Engineer: The target is a response regulatory domain-containing protein from Cytophagales, possibly just one domain of it: MKNSKNHYQNIFLIDDDRLFIVKYHKIFTNLVQYVNIEFSMSAATALVKLEDLHTKSRFPELITLDWNLRMGGGELFLEKFEQQFAHLYPNTKVLVISGMAREIAAAKQADYPFVIDVLPKPVSMKELSQIL

The starting antibody Fv, numbered sequentially along each chain, is: VH: EVQLQESGPSLVKPSQTLSLTCSVTGDPITNHYWSWIRKFPGNKLEYMGYILKGGSTGYHPSLKSRISITRDTSKNQHYLQLSSVTTEDTATYYCANLSTGYWGEGTLVTVSA VL: DIVLTQSPATLSVTPGDSVSLSCRASQSIGKFLHWYQQKSHESPRLLIKYATQSVSGIPSRFSGSGSGTDFTLSINSVETEDFGMYFCQQSVFAINTFGGGTKLEIK

Predicted starting complex, target first:
Amino acid sequence: MKNSKNHYQNIFLIDDDRLFIVKYHKIFTNLVQYVNIEFSMSAATALVKLEDLHTKSRFPELITLDWNLRMGGGELFLEKFEQQFAHLYPNTKVLVISGMAREIAAAKQADYPFVIDVLPKPVSMKELSQIL
Amino acid sequence: EVQLQESGPSLVKPSQTLSLTCSVTGDPITNHYWSWIRKFPGNKLEYMGYILKGGSTGYHPSLKSRISITRDTSKNQHYLQLSSVTTEDTATYYCANLSTGYWGEGTLVTVSA
Amino acid sequence: DIVLTQSPATLSVTPGDSVSLSCRASQSIGKFLHWYQQKSHESPRLLIKYATQSVSGIPSRFSGSGSGTDFTLSINSVETEDFGMYFCQQSVFAINTFGGGTKLEIK
């Protein structure tokens, strides 16, 4: 019986850079058999898509979040996710990806308990496999 | 229970900086995000901007060059500054926690020579 | 960025009437739409959150419906204390926005 190796069947990617979306999509499809991957390029569209996935009973177990979305959009997403979804999905985790990961990691995990880690951008396959 | 109260001058001269304080009681301001909203004569509401739990801010594009939202966690207060005001900035100004729906009482600021 | 269009601008009714107030978003906002009431000389009061969710302390005659771009606030059997301004507000985008308001007034 394999323990948690494949429990991430629904993954949601948030990054305003399409090249990183493609990169992470490929990495996750290599790491997780039969993974479903959704993405959004903004905090606002991510929230709307997550509400839709909630209504369809396909809410993600893992969300990757680029911190440097426009207008403080990384932290804005965490705040709105906490308000709307975190209590409904206590097992959903958020991985924050930031060029300033070292400076923000402890504070963001303290402020937002559902943030499982803060990793430097770009994130490697090895680093993502350790999260899974 | 969280309570909010705006304070500051009721009259500001054109070209000056409008400075308002939102005093918060009942919870640390670092546990919530906070918004500033103003109501113009004629009942039009304008969302001015916000400050998040971690201190990140965002501002309405029409105000971006003139607005600043800051906080002092030791005083449990957050602040609005709006520079270079004109008579078109005459409004009732509110601070609010939009996630709970709690608003301050509002403070009327008149911009007049 | 997001425009919320409320209609009608003014709605004149007799106490006891049932009414519906409309809010239309310029693009989809899911269920991230909230309704406020503001009476003269008072702060806005939250009536409905997330399009359809009730708020503690708000009379059950207030209800909300809709998602995406089209939203409705319904008031079943208007009471005299219900007259005033009604605003919709979206919370999905970084800068929240308000509709232009509907004035509910006595006929």

How does it sit?

Analyst: Nothing here has been made or tested, so structures and binding outcomes alike are predictions. The Fv covers a mostly helical face. Heavy-chain CDR-H2 meets an acidic patch, where Lys53 forms salt bridges with target Glu79 and Glu82, and Gly54 and Ser56 hydrogen-bond to target Glu75. Light-chain Phe32, Val92 and Phe93 cover a hydrophobic patch around target Ala44 and Leu47, while the light-chain Ser91 backbone hydrogen-bonds to target Lys80. This design is our first reference.

Engineer: How would you categorise light-chain Phe32Tyr/Ile95Leu?

Analyst: Affinity-reducing, by prediction. In the reference, Phe32 rests against target Leu47, Gln84 and Phe85, and Ile95 against target Met71. Both swaps are conservative, yet the mutant has no reliable placement, so contacts cannot explain the decline.

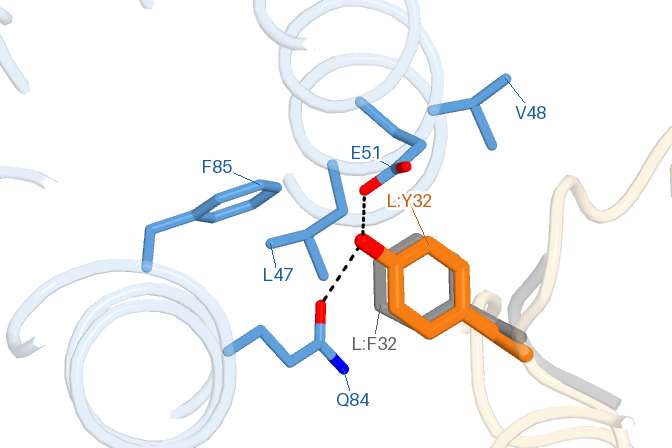
Light-chain Phe32Tyr near target Leu47, Gln84 and Phe85, with the old side chain gray, the new one orange and target residues blue. Each close-up shows one of several predicted models, with close polar atoms joined by dashes; the discussion ignores those that don't recur across predictions.

Engineer: Would light-chain Phe32Val/Tyr50Ser be worth keeping?

Analyst: No, predicted binding declines. Both rings lie against target Gln84 in the reference. Smaller side chains may leave that surface uncovered, though the mutant's position is uncertain.

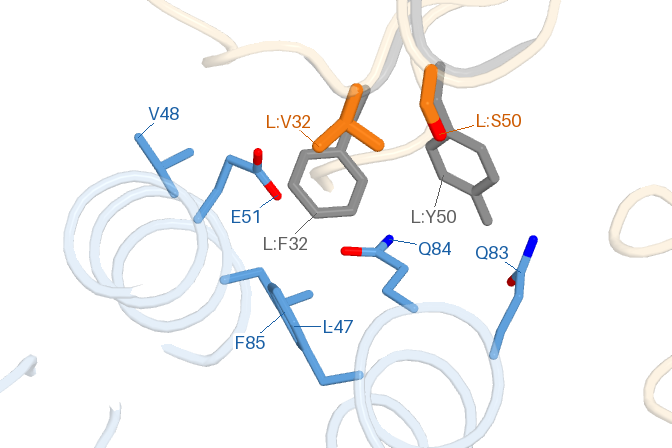
Light-chain Phe32Val/Tyr50Ser near target Leu47, Gln83, Gln84 and Phe85.

Engineer: Tag light-chain Ala94Glu: better, worse or tie?

Analyst: Far better, as modelled, and it becomes the reference. Ala94 reaches only target Met71, whereas Glu94 also lies along target Gly72 and Leu76. Heavy-chain Tyr50 trades its hydrogen bond to the target Met71 backbone for contact with Leu76, and light-chain Ile95 leaves Met71. No salt bridge appears, so the longer side chain probably helps by covering more surface.

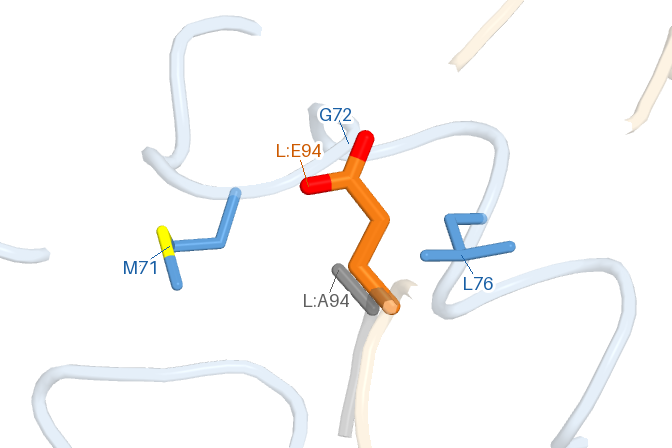
Light-chain Ala94Glu beside target Met71, Gly72 and Leu76.

Engineer: Which category fits heavy-chain Tyr50Lys with light-chain Phe93Gln?

Analyst: Strongly affinity-reducing, by prediction. The rings being replaced touch target Leu76 and Ala44, respectively. Polar side chains plausibly suit these nonpolar partners less well, but no dependable complex emerges.

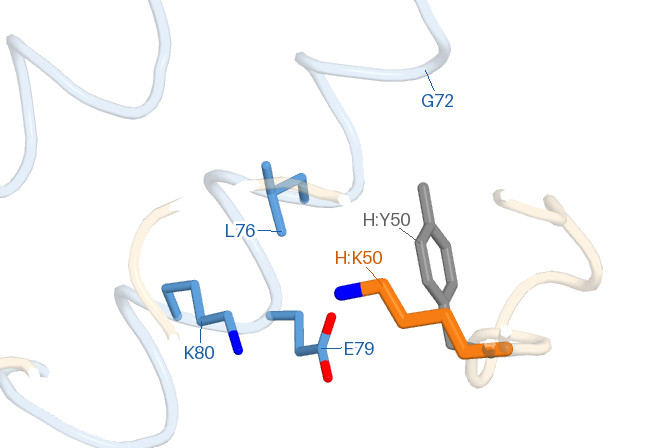
Heavy-chain Tyr50Lys near target Gly72, Leu76, Glu79 and Lys80.

Engineer: Is heavy-chain Leu52Arg/Gly55Ser/Ser56Gln/Ser99Thr worth adopting?

Analyst: No, expected binding falls steeply. In the reference, Leu52 nestles against target Glu75, Leu76 and Glu79, Gly55 grazes Glu75, Ser56 hydrogen-bonds to it, and Ser99 meets target Gln83. Arginine looks attractive near glutamates, but the larger residues may crowd this loop. The mutant's placement is too doubtful to tell.

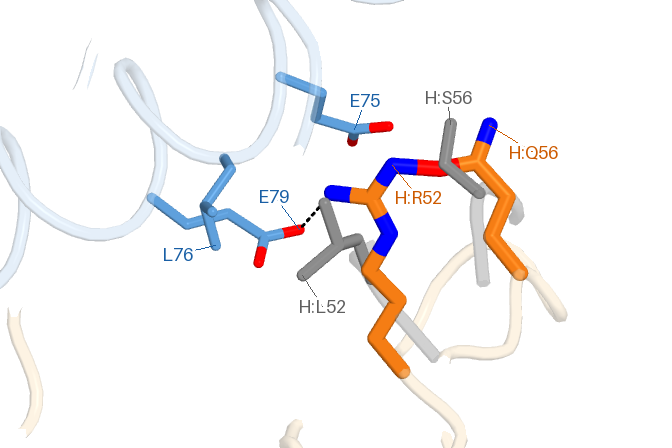
Heavy-chain Leu52Arg/Ser56Gln near target Glu75, Leu76 and Glu79.

Engineer: What tag goes on heavy-chain Tyr33Thr with light-chain Phe32Leu?

Analyst: Far worse, in the prediction. Thr33 keeps target Glu79 and hydrogen-bonds to it, but gives up target Gln83. Leu32 keeps target Leu47 and Gln84 but misses Phe85. Light-chain Val92 also loses target Leu47, and Glu94 loses target Gly72, while light-chain Asn96 gains a hydrogen bond to target Lys80. The new bonds apparently cannot repay the lost packing.

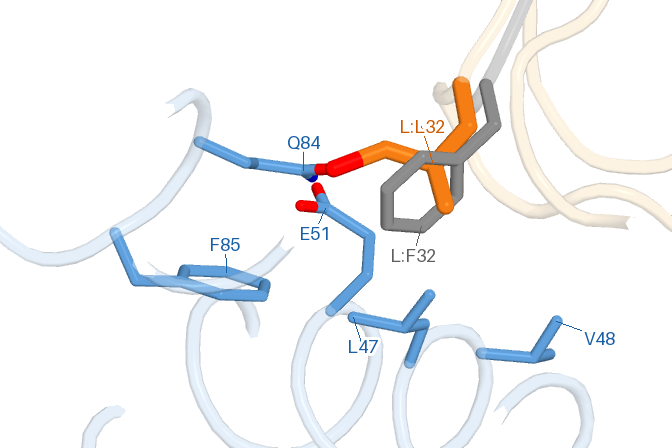
Light-chain Phe32Leu near target Leu47, Gln84 and Phe85.

Engineer: Categorise heavy-chain Tyr33His/Ser56His with light-chain Lys31Glu/Phe93Trp.

Analyst: Predicted to be sharply affinity-reducing. These swaps disturb Tyr33 on target Glu79 and Gln83, Ser56 on target Glu75, Lys31 on target Glu51, and Phe93 on target Ala44. Glu31 could repel Glu51, but without a trustworthy pose that remains a guess.

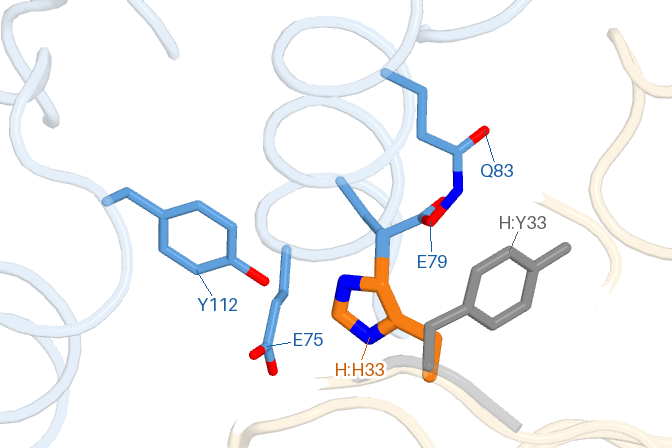
Heavy-chain Tyr33His near target Glu75, Glu79, Gln83 and Tyr112.

Engineer: Would you keep heavy-chain Ser56Lys with light-chain Ser91Glu/Val92Trp/Phe93Met?

Analyst: No, computed binding drops a long way. Ser56 normally bonds to target Glu75 and the Ser91 backbone to target Lys80, while Val92 and Phe93 share target Ala44. The new charges look complementary, yet the mutant finds no convincing position. Tryptophan may be too bulky here, though its effect is not isolated.

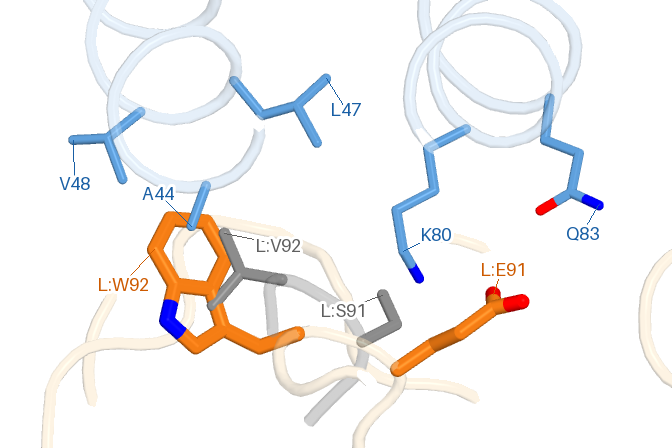
Light-chain Val92Trp/Ser91Glu near target Ala44, Leu47, Val48 and Lys80.

Engineer: Better, worse or tie for light-chain Phe32Val alone?

Analyst: Far worse, as modelled. Phenylalanine spans target Leu47, Gln84 and Phe85, but valine only brushes Gln84. Light-chain Val92 loses Leu47 too, as it does in the mutant carrying Leu32. In this reference, the ring seems to support its neighbour's packing as well as its own.

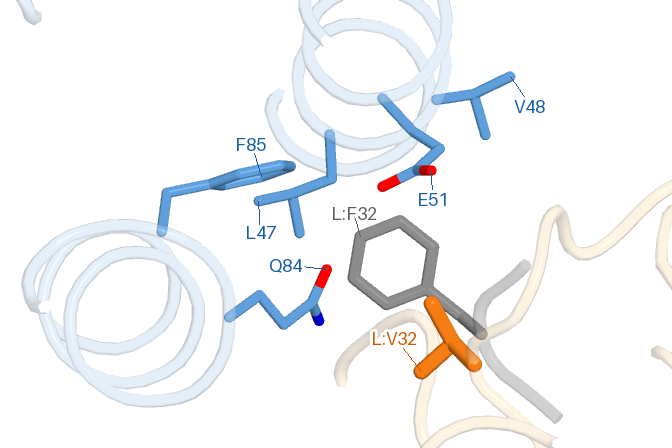
Light-chain Phe32Val near target Leu47, Gln84 and Phe85.

Engineer: Where does heavy-chain Ser99Asp with light-chain Glu94Arg fall?

Analyst: Heavily affinity-reducing, by prediction. Ser99 touches target Gln83, and Glu94 covers target Met71, Gly72 and Leu76. Arg94 would bring positive charge near target Arg70, and Asp99 adds negative charge toward an acidic helix. Either might hurt, but the binding geometry is unresolved.

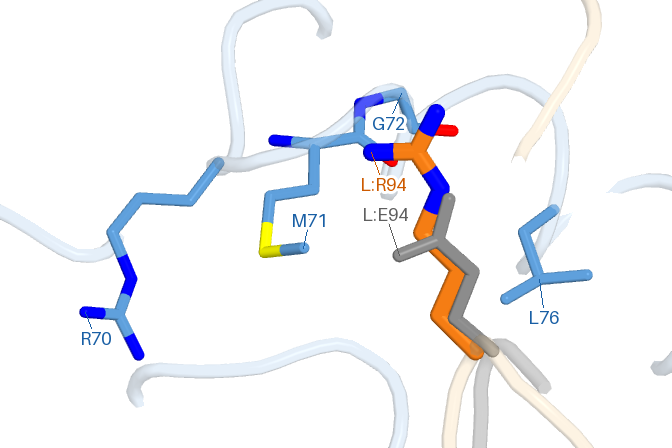
Light-chain Glu94Arg near target Arg70, Met71, Gly72 and Leu76.

Engineer: Should we adopt heavy-chain Tyr33Asp/Gly54Asn/Ser99Asn with light-chain Ile29Asn?

Analyst: No, predicted binding is much weaker. Asp33 replaces a ring lying on target Glu79 with a like charge, a plausible penalty. The other swaps affect Gly54's backbone bond to target Glu75, Ser99's contact with target Gln83, and Ile29's faint touch on target Val48. With no credible pose, none can be singled out.

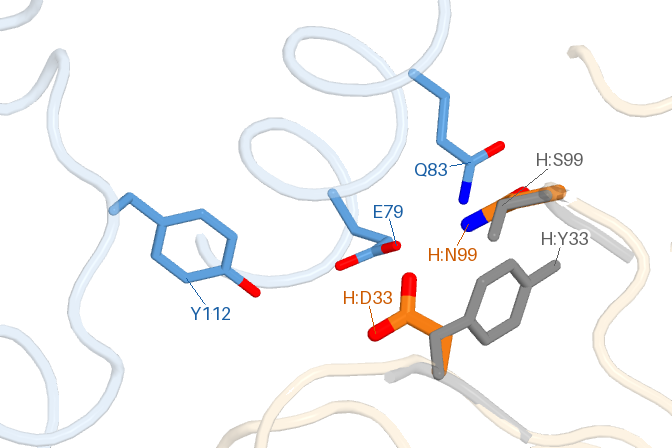
Heavy-chain Tyr33Asp/Ser99Asn, laid onto the reference pose near target Glu79, Gln83 and Tyr112.

Engineer: Your tag for heavy-chain Lys53Arg with light-chain Val92Leu?

Analyst: Better, in the prediction, and both swaps enter the reference. Lys53 currently pairs with target Glu82 and touches Tyr112. Arg53 keeps those, adds a salt bridge to target Glu79 and hydrogen-bonds to the target Asp111 backbone, as its broad guanidinium group allows. Leu92 extends from target Ala44 and Leu47 to Val48, and the light-chain Leu92 and Phe93 backbones bond to target Lys80.

In exchange, heavy-chain Leu52 leaves target Glu79, heavy-chain Ser56 loses its bond to target Glu75, and light-chain Phe32 leaves target Gln84. Either swap, or both, could drive the gain.

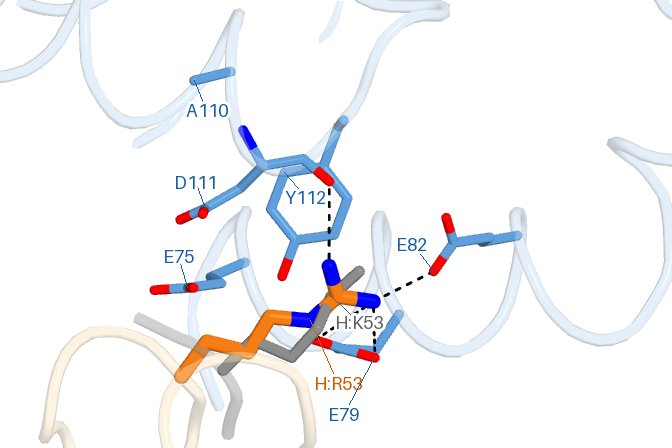
Heavy-chain Lys53Arg among target Glu79, Glu82, Asp111 and Tyr112.

Engineer: Categorise heavy-chain Tyr50Phe/Arg53Gly with light-chain Tyr50Phe/Leu92Arg.

Analyst: Severely affinity-reducing, as computed, and the Fv docks differently. Heavy-chain Phe50 has no stable partner, and Gly53 exchanges the salt bridges for a backbone bond to target Asn30. Light-chain Phe50 moves from target Gln84 to Gln9 and Tyr34. Arg92 bonds to the target Asn6 backbone but sits near like-charged Lys5. Removing both a charged and a hydrophobic anchor probably undoes the original fit.

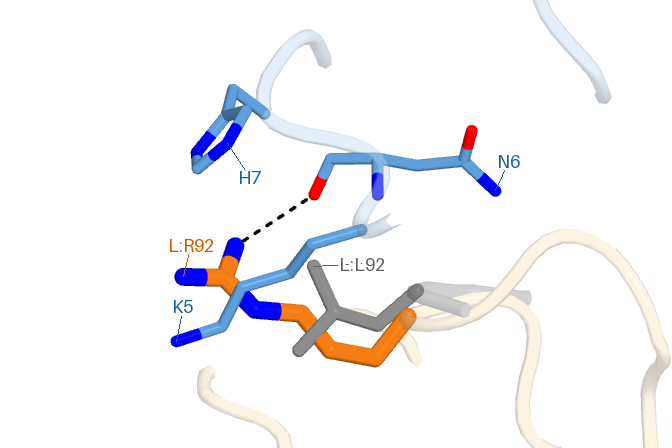
Light-chain Leu92Arg near target Lys5, Asn6 and His7, with the reference laid onto the mutant's pose.

Engineer: Would heavy-chain Arg53Gln alone be worth keeping?

Analyst: No, expected binding declines sharply, and the complex can no longer be placed with confidence. Glutamine can hydrogen-bond but cannot form arginine's salt bridges with target Glu79 and Glu82. Since lysine also pairs with this patch, positive charge is probably what matters.

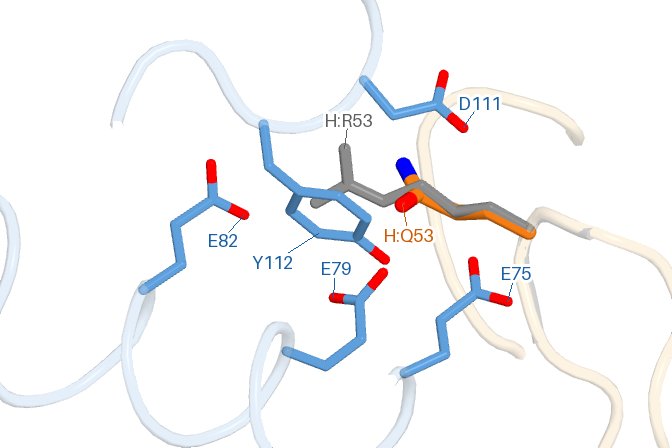
Heavy-chain Arg53Gln, laid onto the reference pose near target Glu79, Glu82, Asp111 and Tyr112.

Engineer: How do you tag heavy-chain Gly54Ser/Ser99Asn with light-chain Phe32Pro/Asn96Glu?

Analyst: Better, as modelled, so all four join the reference. Ser54 keeps the backbone bond to target Glu75 and adds one from its hydroxyl. Glu96 forms a salt bridge with target Lys80, where Asn96 has no steady contact. Asn99 stays on target Gln83, and heavy-chain Tyr33 gains target Leu76, though light-chain Leu92 loses its backbone bond to Lys80.

Pro32 gives up target Leu47 and only skims Gln84. That may be affordable now that Leu92 covers the hydrophobic patch, or the new polar bonds may mask a cost. No swap earns the credit alone.

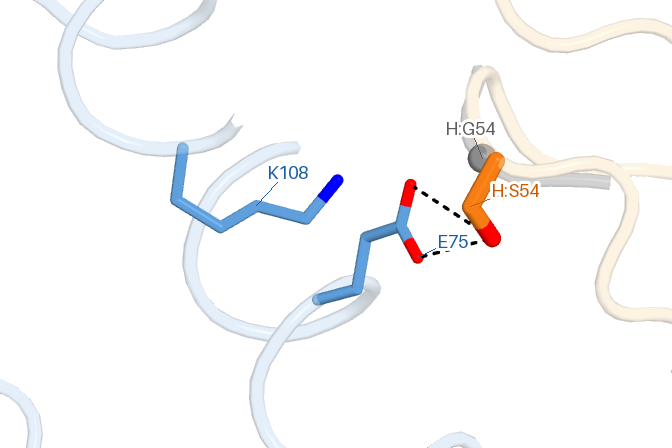
Heavy-chain Gly54Ser near target Glu75 and Lys108.

Engineer: What category for heavy-chain Leu52Gln with light-chain Glu94Leu?

Analyst: Greatly affinity-reducing, by prediction. Leu52 sits against target Glu75 and Leu76, and glutamine is less hydrophobic. Glu94 by now hydrogen-bonds to the target Gly72 backbone, which leucine's side chain cannot do. Both losses are plausible causes, though the mutant's pose is unreliable.

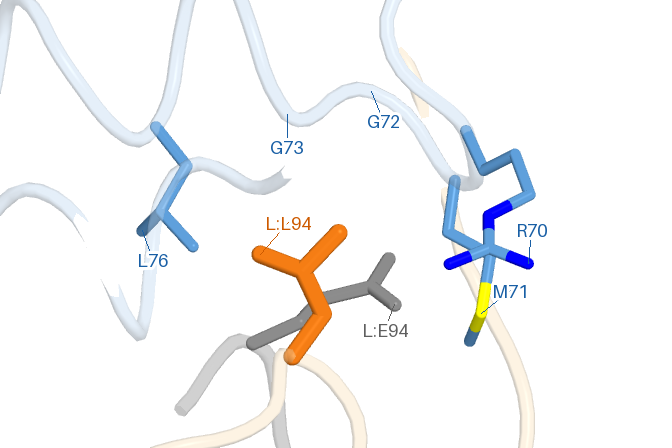
Light-chain Glu94Leu near target Met71, Gly72 and Leu76.

Engineer: Is heavy-chain Leu52Ile with light-chain Leu92Asp one to adopt?

Analyst: No, modelled binding falls far, with no well-defined complex. Asp92 would press a charge against target Ala44, Leu47 and Val48, the likelier problem. Isoleucine's different branching could also upset the fit against target Glu75 and Leu76.

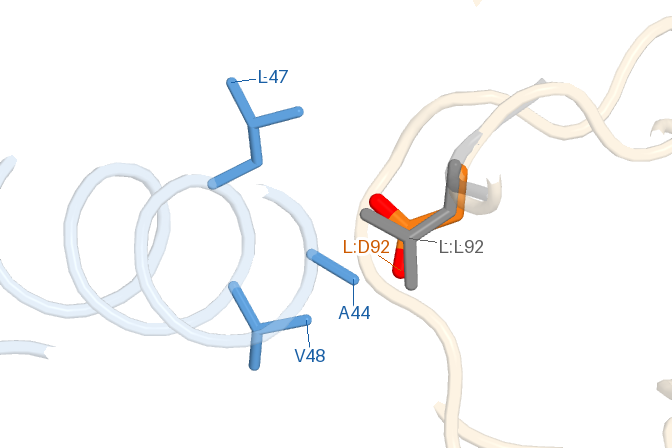
Light-chain Leu92Asp, laid onto the reference pose near target Ala44, Leu47 and Val48.

Engineer: Which design comes out best overall?

Analyst: The one carrying heavy-chain Lys53Arg/Gly54Ser/Ser99Asn and light-chain Phe32Pro/Val92Leu/Ala94Glu/Asn96Glu. It is predicted to bind far better than the start, with a confidently modelled interface: VH: EVQLQESGPSLVKPSQTLSLTCSVTGDPITNHYWSWIRKFPGNKLEYMGYILRSGSTGYHPSLKSRISITRDTSKNQHYLQLSSVTTEDTATYYCANLNTGYWGEGTLVTVSA VL: DIVLTQSPATLSVTPGDSVSLSCRASQSIGKPLHWYQQKSHESPRLLIKYATQSVSGIPSRFSGSGSGTDFTLSINSVETEDFGMYFCQQSLFEIETFGGGTKLEIK

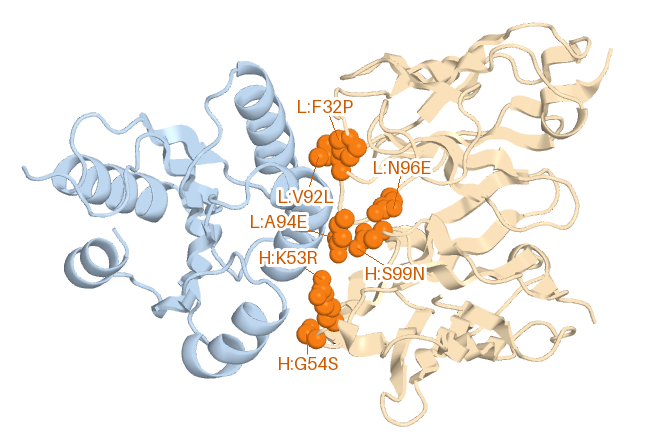
The whole final complex, with the target pale blue, the binder pale orange and side chains that differ from the start as orange spheres.

Engineer: So what does this target want from a binder?

Analyst: The predictions favor arginine at heavy-chain 53 for target Glu79 and Glu82, and glutamate at light-chain 94 along target Met71, Gly72 and Leu76. Single swaps support both positions. With less certainty, they favor leucine at light-chain 92 for the hydrophobic patch, a small hydroxyl at heavy-chain 54 for target Glu75, and an acid at light-chain 96 for target Lys80. Heavy-chain Tyr33, Tyr50 and Leu52 surround target Leu76 and look worth retaining, as does light-chain Phe93 on target Ala44.

They argue against neutralising heavy-chain 53, putting charge at light-chain 92, or shrinking light-chain Phe32 while Val92 is its neighbour. Much of that evidence comes from combined swaps, so treat a residue from a losing mutant as a suspect only: heavy-chain Asn99 appears both in a much weaker predicted binder and in the best one.